# Shaping a minibinder against excinuclease ABC subunit B

The binder covers a sheet of β-strands and its bordering loops on excinuclease ABC subunit B from Marivita, whose sequence here may be a single domain. Exposed nonpolar side chains occupy much of this surface, with acidic residues around them.

Target: MRLFSLAFALMVSPMSAAAWEFTPVPICTLFHQGEDMAVMVTYDHSVREYAIHLSREGGWPEDDVFSMRFEGERGLTISTTRHSVDAVDPRTLTVKDRGFGNVLNGLNFNARAVAVLGDLEVPVSLDGAAPAVEEFRACPTDQLVLRTPGIDRSAS

Starting binder, 63 residues: LEEQLRALRRARKRMIRKAPEFRVFLKRWFRRARRRLRRAAGDPNADNEAADAADDDDDDDDQ

Two binder helices and their connecting loop form the interface. In that loop, F22 rests on the target's sheet, while binder R14, K18 and R28 pair with acidic residues. All structures and changes in binding described here are computed, not measured. Each design mutates the baseline, the best binder so far.

## 1. A19M

Q: Binder A19, in the loop, only grazes target F31, Q33 and A38. What does A19M do?

A: It is predicted to boost binding and becomes the baseline. M19 lies against all three and target H32, probably filling space that alanine leaves empty. Farther away, binder R36 gains a salt bridge to target D44 and a hydrogen bond to S46.

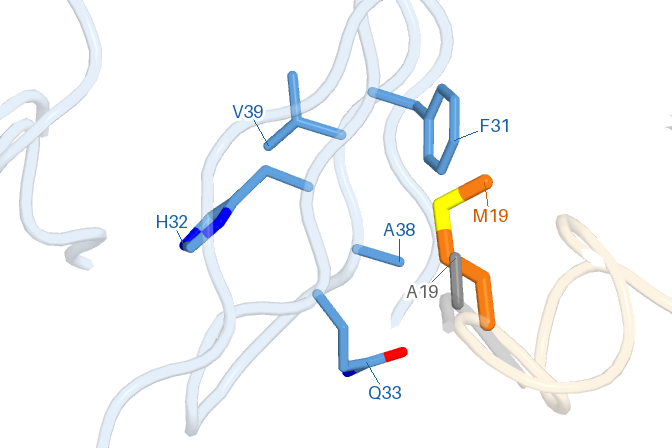
A19M, with the old side chain gray, the new one orange and target F31, H32, Q33 and A38 blue. In every panel, a dashed line is a polar contact in that particular model; only those that persist from model to model count as bonds in the text.

## 2. F22Y and R36H

Q: Binder F22 nestles among target A38, V39, M40, H53, L54, S55 and T92, while R36 in helix 2 engages target D44 and S46. How do F22Y and R36H fare?

A: The design is far inferior by the score, so the baseline stands. It has no reliable predicted placement, and either mutation could be responsible.

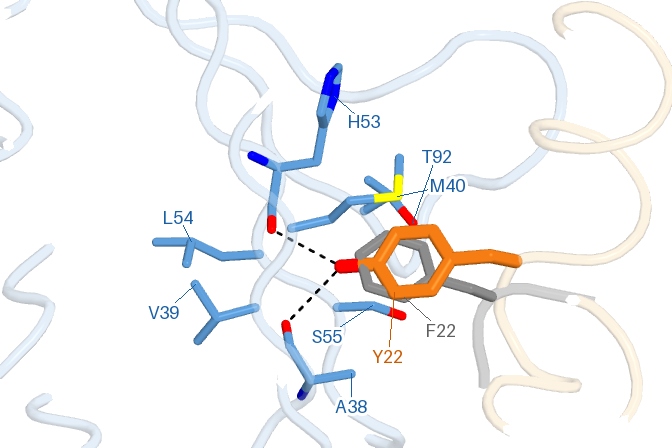
F22Y among target A38, M40, H53 and S55.

## 3. A7E and E21R

Q: Binder A7 in helix 1 brushes target V25. Binder E21 in the loop hydrogen-bonds to target Q33 and makes a backbone hydrogen bond with S55. What follows from A7E and E21R?

A: This is expected to be a weaker binder and is dropped. E7 still only brushes V25. R21 trades both hydrogen bonds for a salt bridge to target E57, perhaps a poor exchange, since charge pairs exposed to water often contribute little.

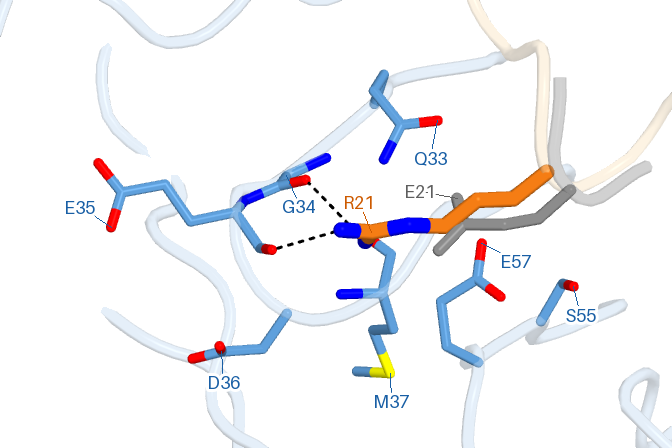
E21R near target Q33, S55 and E57.

## 4. M15V, F22H and R36Y

Q: Binder M15 in helix 1 leans on target F31 and M40, F22 sits on the sheet, and R36 reaches target D44 and S46. What about M15V, F22H and R36Y?

A: They are predicted to diminish binding greatly and are discarded. No dependable pose emerges. A polar histidine may suit the site of F22 poorly, but the three effects cannot be separated.

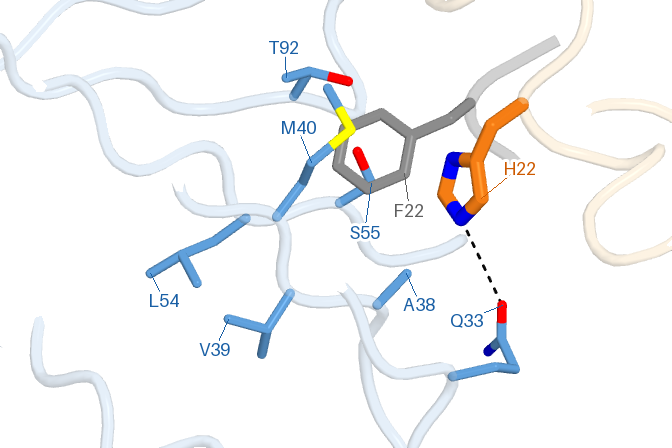
F22H with target A38, M40, L54 and S55.

## 5. P20Q and F22Y

Q: Binder P20 lightly touches target Q33, just along the loop from the sheet contacts of F22. What happens with P20Q and F22Y?

A: A much weaker binder is expected, and the baseline holds. The placement is uncertain. Losing proline could loosen the loop, though F22Y is now common to two setbacks.

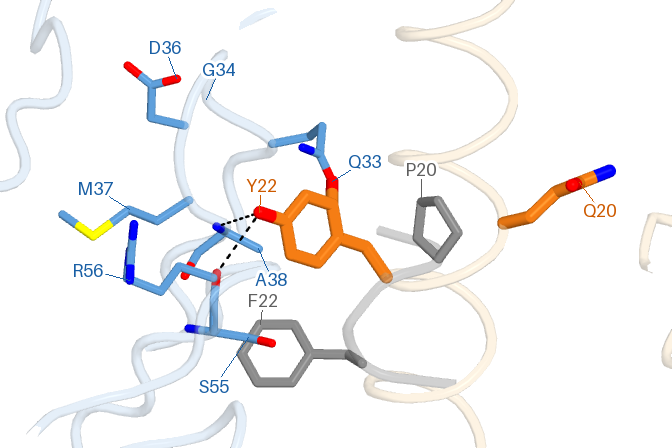
P20Q and F22Y beside target Q33, A38 and S55.

## 6. F22Y

Q: F22Y adds just a hydroxyl to the binder ring lying among target A38, M40 and H53. What does it do alone?

A: By the score it is far inferior, and F22 stays. Again there is no trustworthy pose. This mutation could account for designs 2 and 5 by itself, plausibly because the hydroxyl finds neither room nor a hydrogen-bond partner.

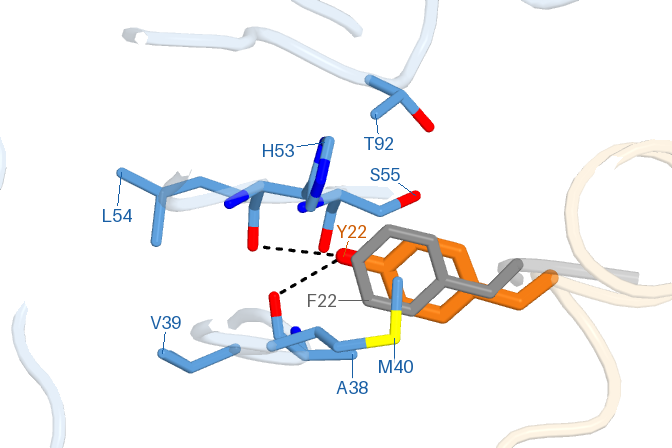
F22Y with target A38, V39, M40, H53 and T92.

## 7. A11V and K18Y

Q: In helix 1, binder A11 rests on target V25, while K18 contacts target F31 and forms a salt bridge with target E21. How do A11V and K18Y compare?

A: They are predicted to diminish binding and are not kept. V11 merely skims target T23 and V25. Y18 meets target F31 and Q33 and hydrogen-bonds to the backbone of target A17 and A19, while binder F25 loses target T92. The missing salt bridge may outweigh the gains.

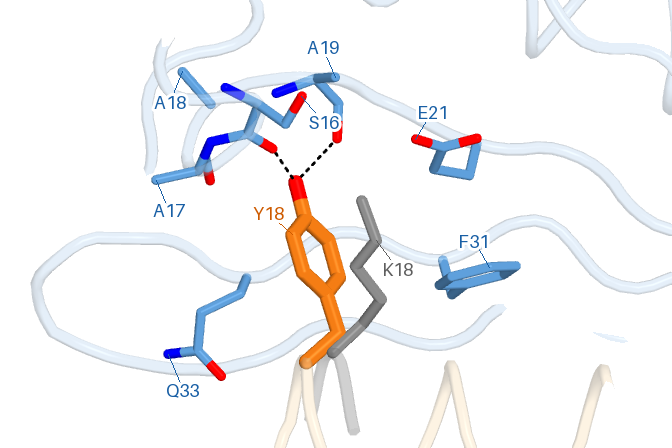
K18Y near target A17, A19, E21 and F31.

## 8. M19V and A41W

Q: Binder M19 covers target F31, H32, Q33 and A38, and A41 in helix 2 scarcely reaches target R153. What do M19V and A41W change?

A: The score is about level, so the baseline remains. V19 keeps the same partners, and W41 meets target P149. Valine may be enough to occupy the site of M19.

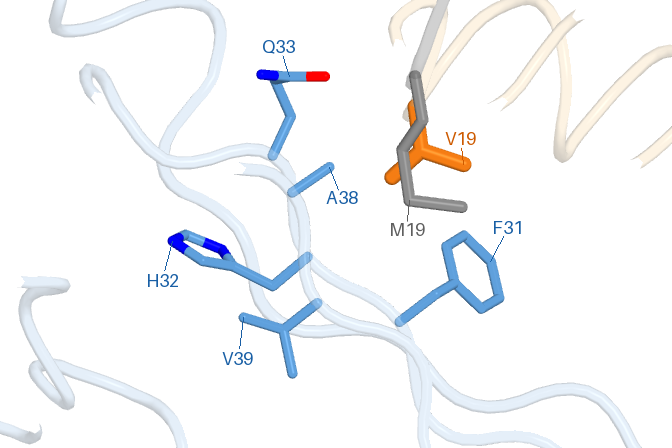
M19V against target F31, H32, Q33 and A38.

## 9. M19Y, E21N and R36H

Q: Binder M19 lies by target F31, binder E21 bonds to target Q33 and S55, and R36 to target D44 and S46. Where do M19Y, E21N and R36H lead?

A: The design is expected to be a far weaker binder and is set aside. Without a reliable pose, crowding by tyrosine and lost polar contacts remain guesses.

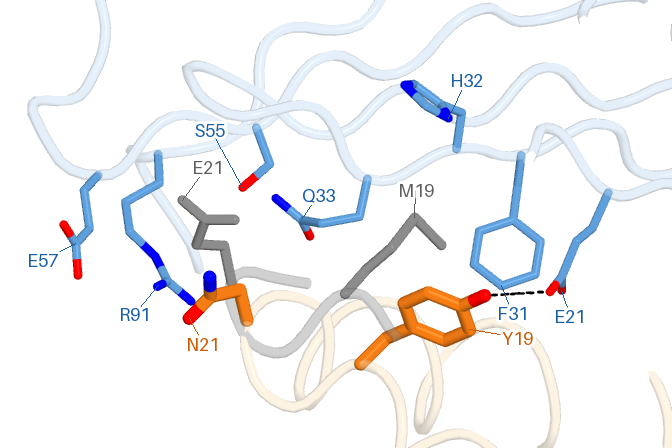
M19Y and E21N near target F31, Q33, S55 and E57.

## 10. F25I and A33Q

Q: In helix 2, binder F25 presses on target M40, H53 and T92, and A33 on target P26. What comes of F25I and A33Q?

A: The pair is superior by the score and joins the baseline. I25 retains H53 and T92, while binder Q33 grazes target D44 and S46. The binder shifts, moving M15 from target F31 onto P26 and T29. This reseating may matter, but the contacts offer no clear explanation.

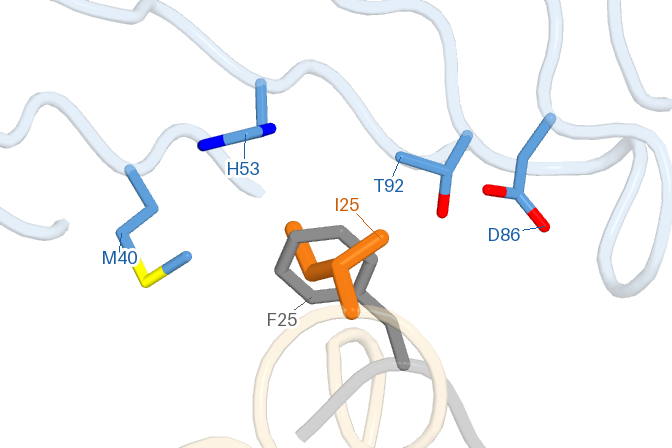
F25I beside target M40, H53 and T92.

## 11. E21L and W29L

Q: Binder E21 now lies against target A38. W29 in helix 2 contacts target P26 and I27 and hydrogen-bonds to D44. What is the effect of E21L and W29L?

A: Together they are predicted to boost binding, and both carry forward. The pose moves again. L21 contacts target S55, R56, E57 and R91, with a backbone hydrogen bond to S55, while L29 makes only glancing contacts. Removing a negative charge near E57 may help, though neither mutation is tested alone.

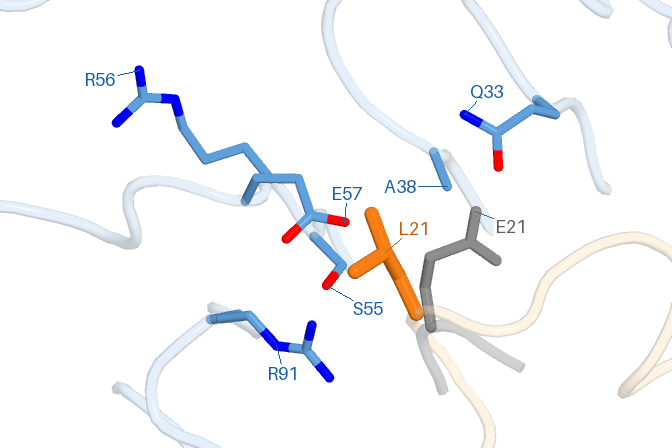
E21L among target S55, R56, E57 and R91.

## 12. A7E and N48S

Q: Neither binder A7 nor N48, in the loop after helix 2, touches the target consistently. Do A7E and N48S matter?

A: Predicted binding is essentially unchanged, and neither is kept. The new residues also lack lasting contacts, which likely explains the tie.

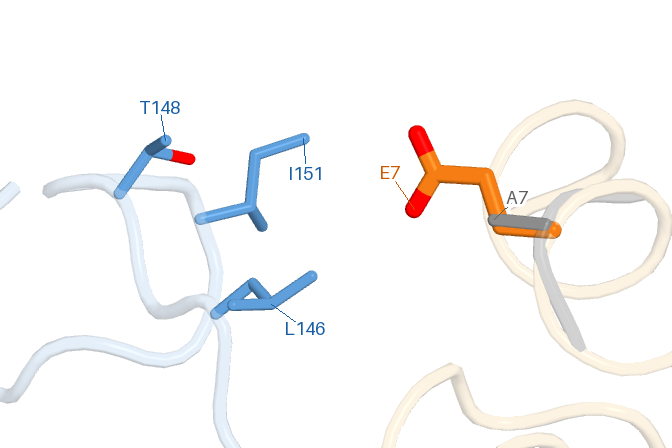
A7E with target L146, T148 and I151.

## 13. A7E and L26I

Q: Binder A7 has no regular partner, while L26 in helix 2 rests on target M40. How do A7E and L26I perform?

A: The design is comparable by the score, leaving the baseline in place. E7 brushes target L146, T148 and I151. I26 keeps M40, suggesting that either isomer fits, although binder M15 and I25 lose some contacts.

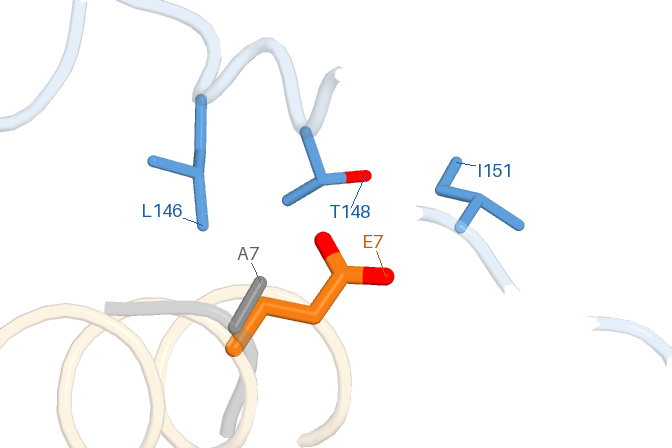
A7E alongside target L146, T148 and I151.

## 14. A11L and F22L

Q: Binder A11 now just grazes target V25, and F22 retains its broad seat around target A38, M40 and H53. What do A11L and F22L bring?

A: About equal binding is expected, and the baseline is retained. L11 settles onto V25, while L22 holds only target A38 and S55. A smaller nonpolar residue seems tolerable at position 22, though L11 may be offsetting a loss.

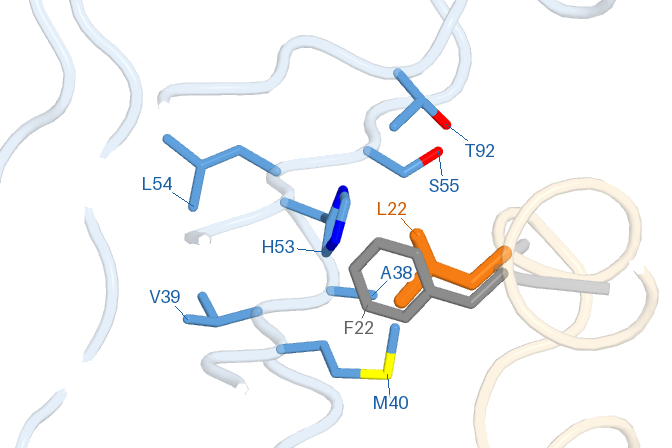
F22L among target A38, M40, H53 and S55.

## 15. L21P and Q33V

Q: Binder L21 lies along target S55 to E57 and R91. Binder Q33 touches target P26 and I27, hydrogen-bonding to the P26 backbone. What about L21P and Q33V?

A: The score barely moves, and neither is adopted. P21 contacts target A38 and V33 keeps P26. The hydrogen bonds at both positions disappear, perhaps balanced by binder L29 settling onto target P26 and I27.

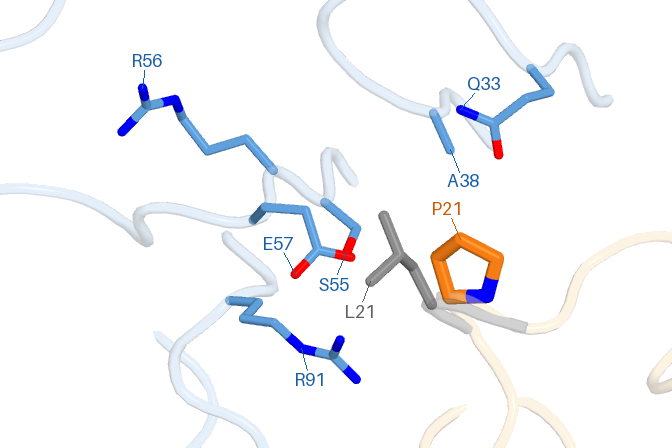
L21P near target A38, S55 and E57.

## 16. L26V, R36H and L37P

Q: Along helix 2, binder L26 contacts target M40, R36 pairs with target D44, and L37 skims target L144. What results from L26V, R36H and L37P?

A: They are predicted to diminish binding sharply and are rejected. V26 hardly reaches M40, while H36 and P37 have no stable contacts. The lost salt bridge and proline's tendency to break helices are both plausible causes.

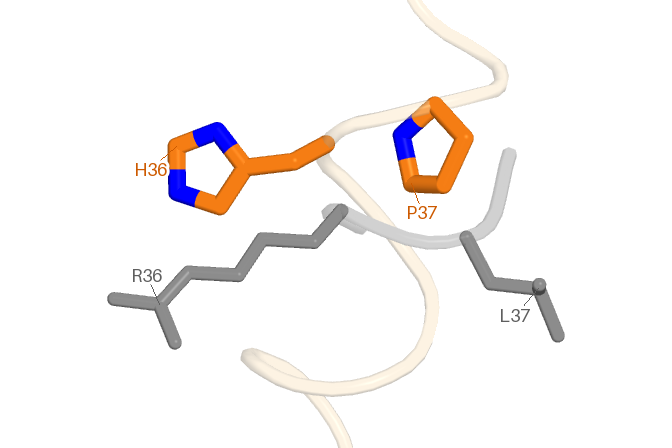
R36H and L37P, with the old binder superimposed on the new pose.

## 17. I25L, L26I and F30V

Q: In helix 2, binder I25 touches target M40, H53 and T92, L26 shares M40, and F30 covers target V25 and P26. How do I25L, L26I and F30V fare?

A: This is expected to be a stronger binder and becomes the baseline. L25 keeps M40 and H53, I26 keeps M40, and V30 keeps P26. Binder A11 and K18 gain packing against target V25 and E21, respectively. The mutated residues themselves gain no partners, so the benefit may come from helix 1 fitting more closely.

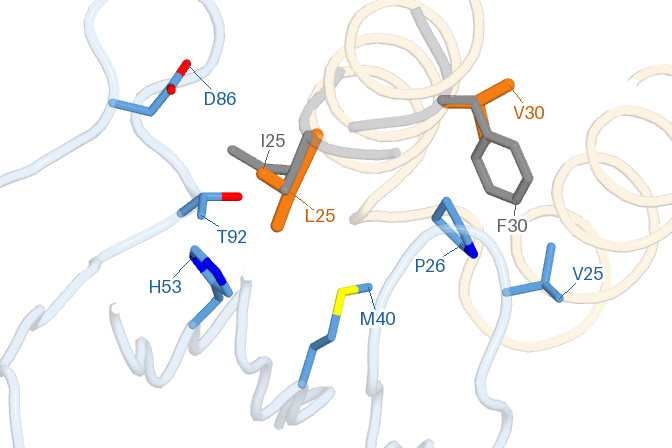
I25L and F30V with target V25, P26, M40 and H53.

## What this surface asks of a binder

Design 17 is the best overall, far superior to the start by the score, with a confidently predicted interface. It carries A19M, E21L, F25L, L26I, W29L, F30V and A33Q.

Final binder: LEEQLRALRRARKRMIRKMPLFRVLIKRLVRRQRRRLRRAAGDPNADNEAADAADDDDDDDDQ

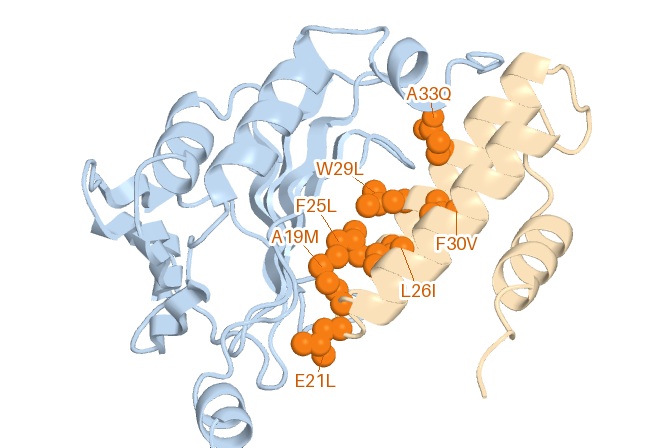
The final complex, with the target pale blue, the binder pale orange and side chains that differ from the start as orange spheres.

The predictions favor a nonpolar binder loop: M19 against target F31 to Q33, L21 beside target S55 to E57, and F22 across the sheet. Valine at 19, proline at 21 and leucine at 22 appear tolerable, each tested alongside another mutation.

On the helices, they favor moderate-sized nonpolar residues, with binder M15, L25 and I26 around target M40, and binder L8 and V30 on target P26. Large aromatics at binder positions 25, 29 and 30 seem unnecessary. Around this core, the best design keeps positive charges: R14 and K18 for target E21, R28 for target D86, and R36 for target D44.

The clearest thing to avoid is tyrosine at binder position 22. Histidine there, arginine at 21, proline at 37 and replacements for K18 or R36 are also disfavored, though only on the evidence of combined mutations.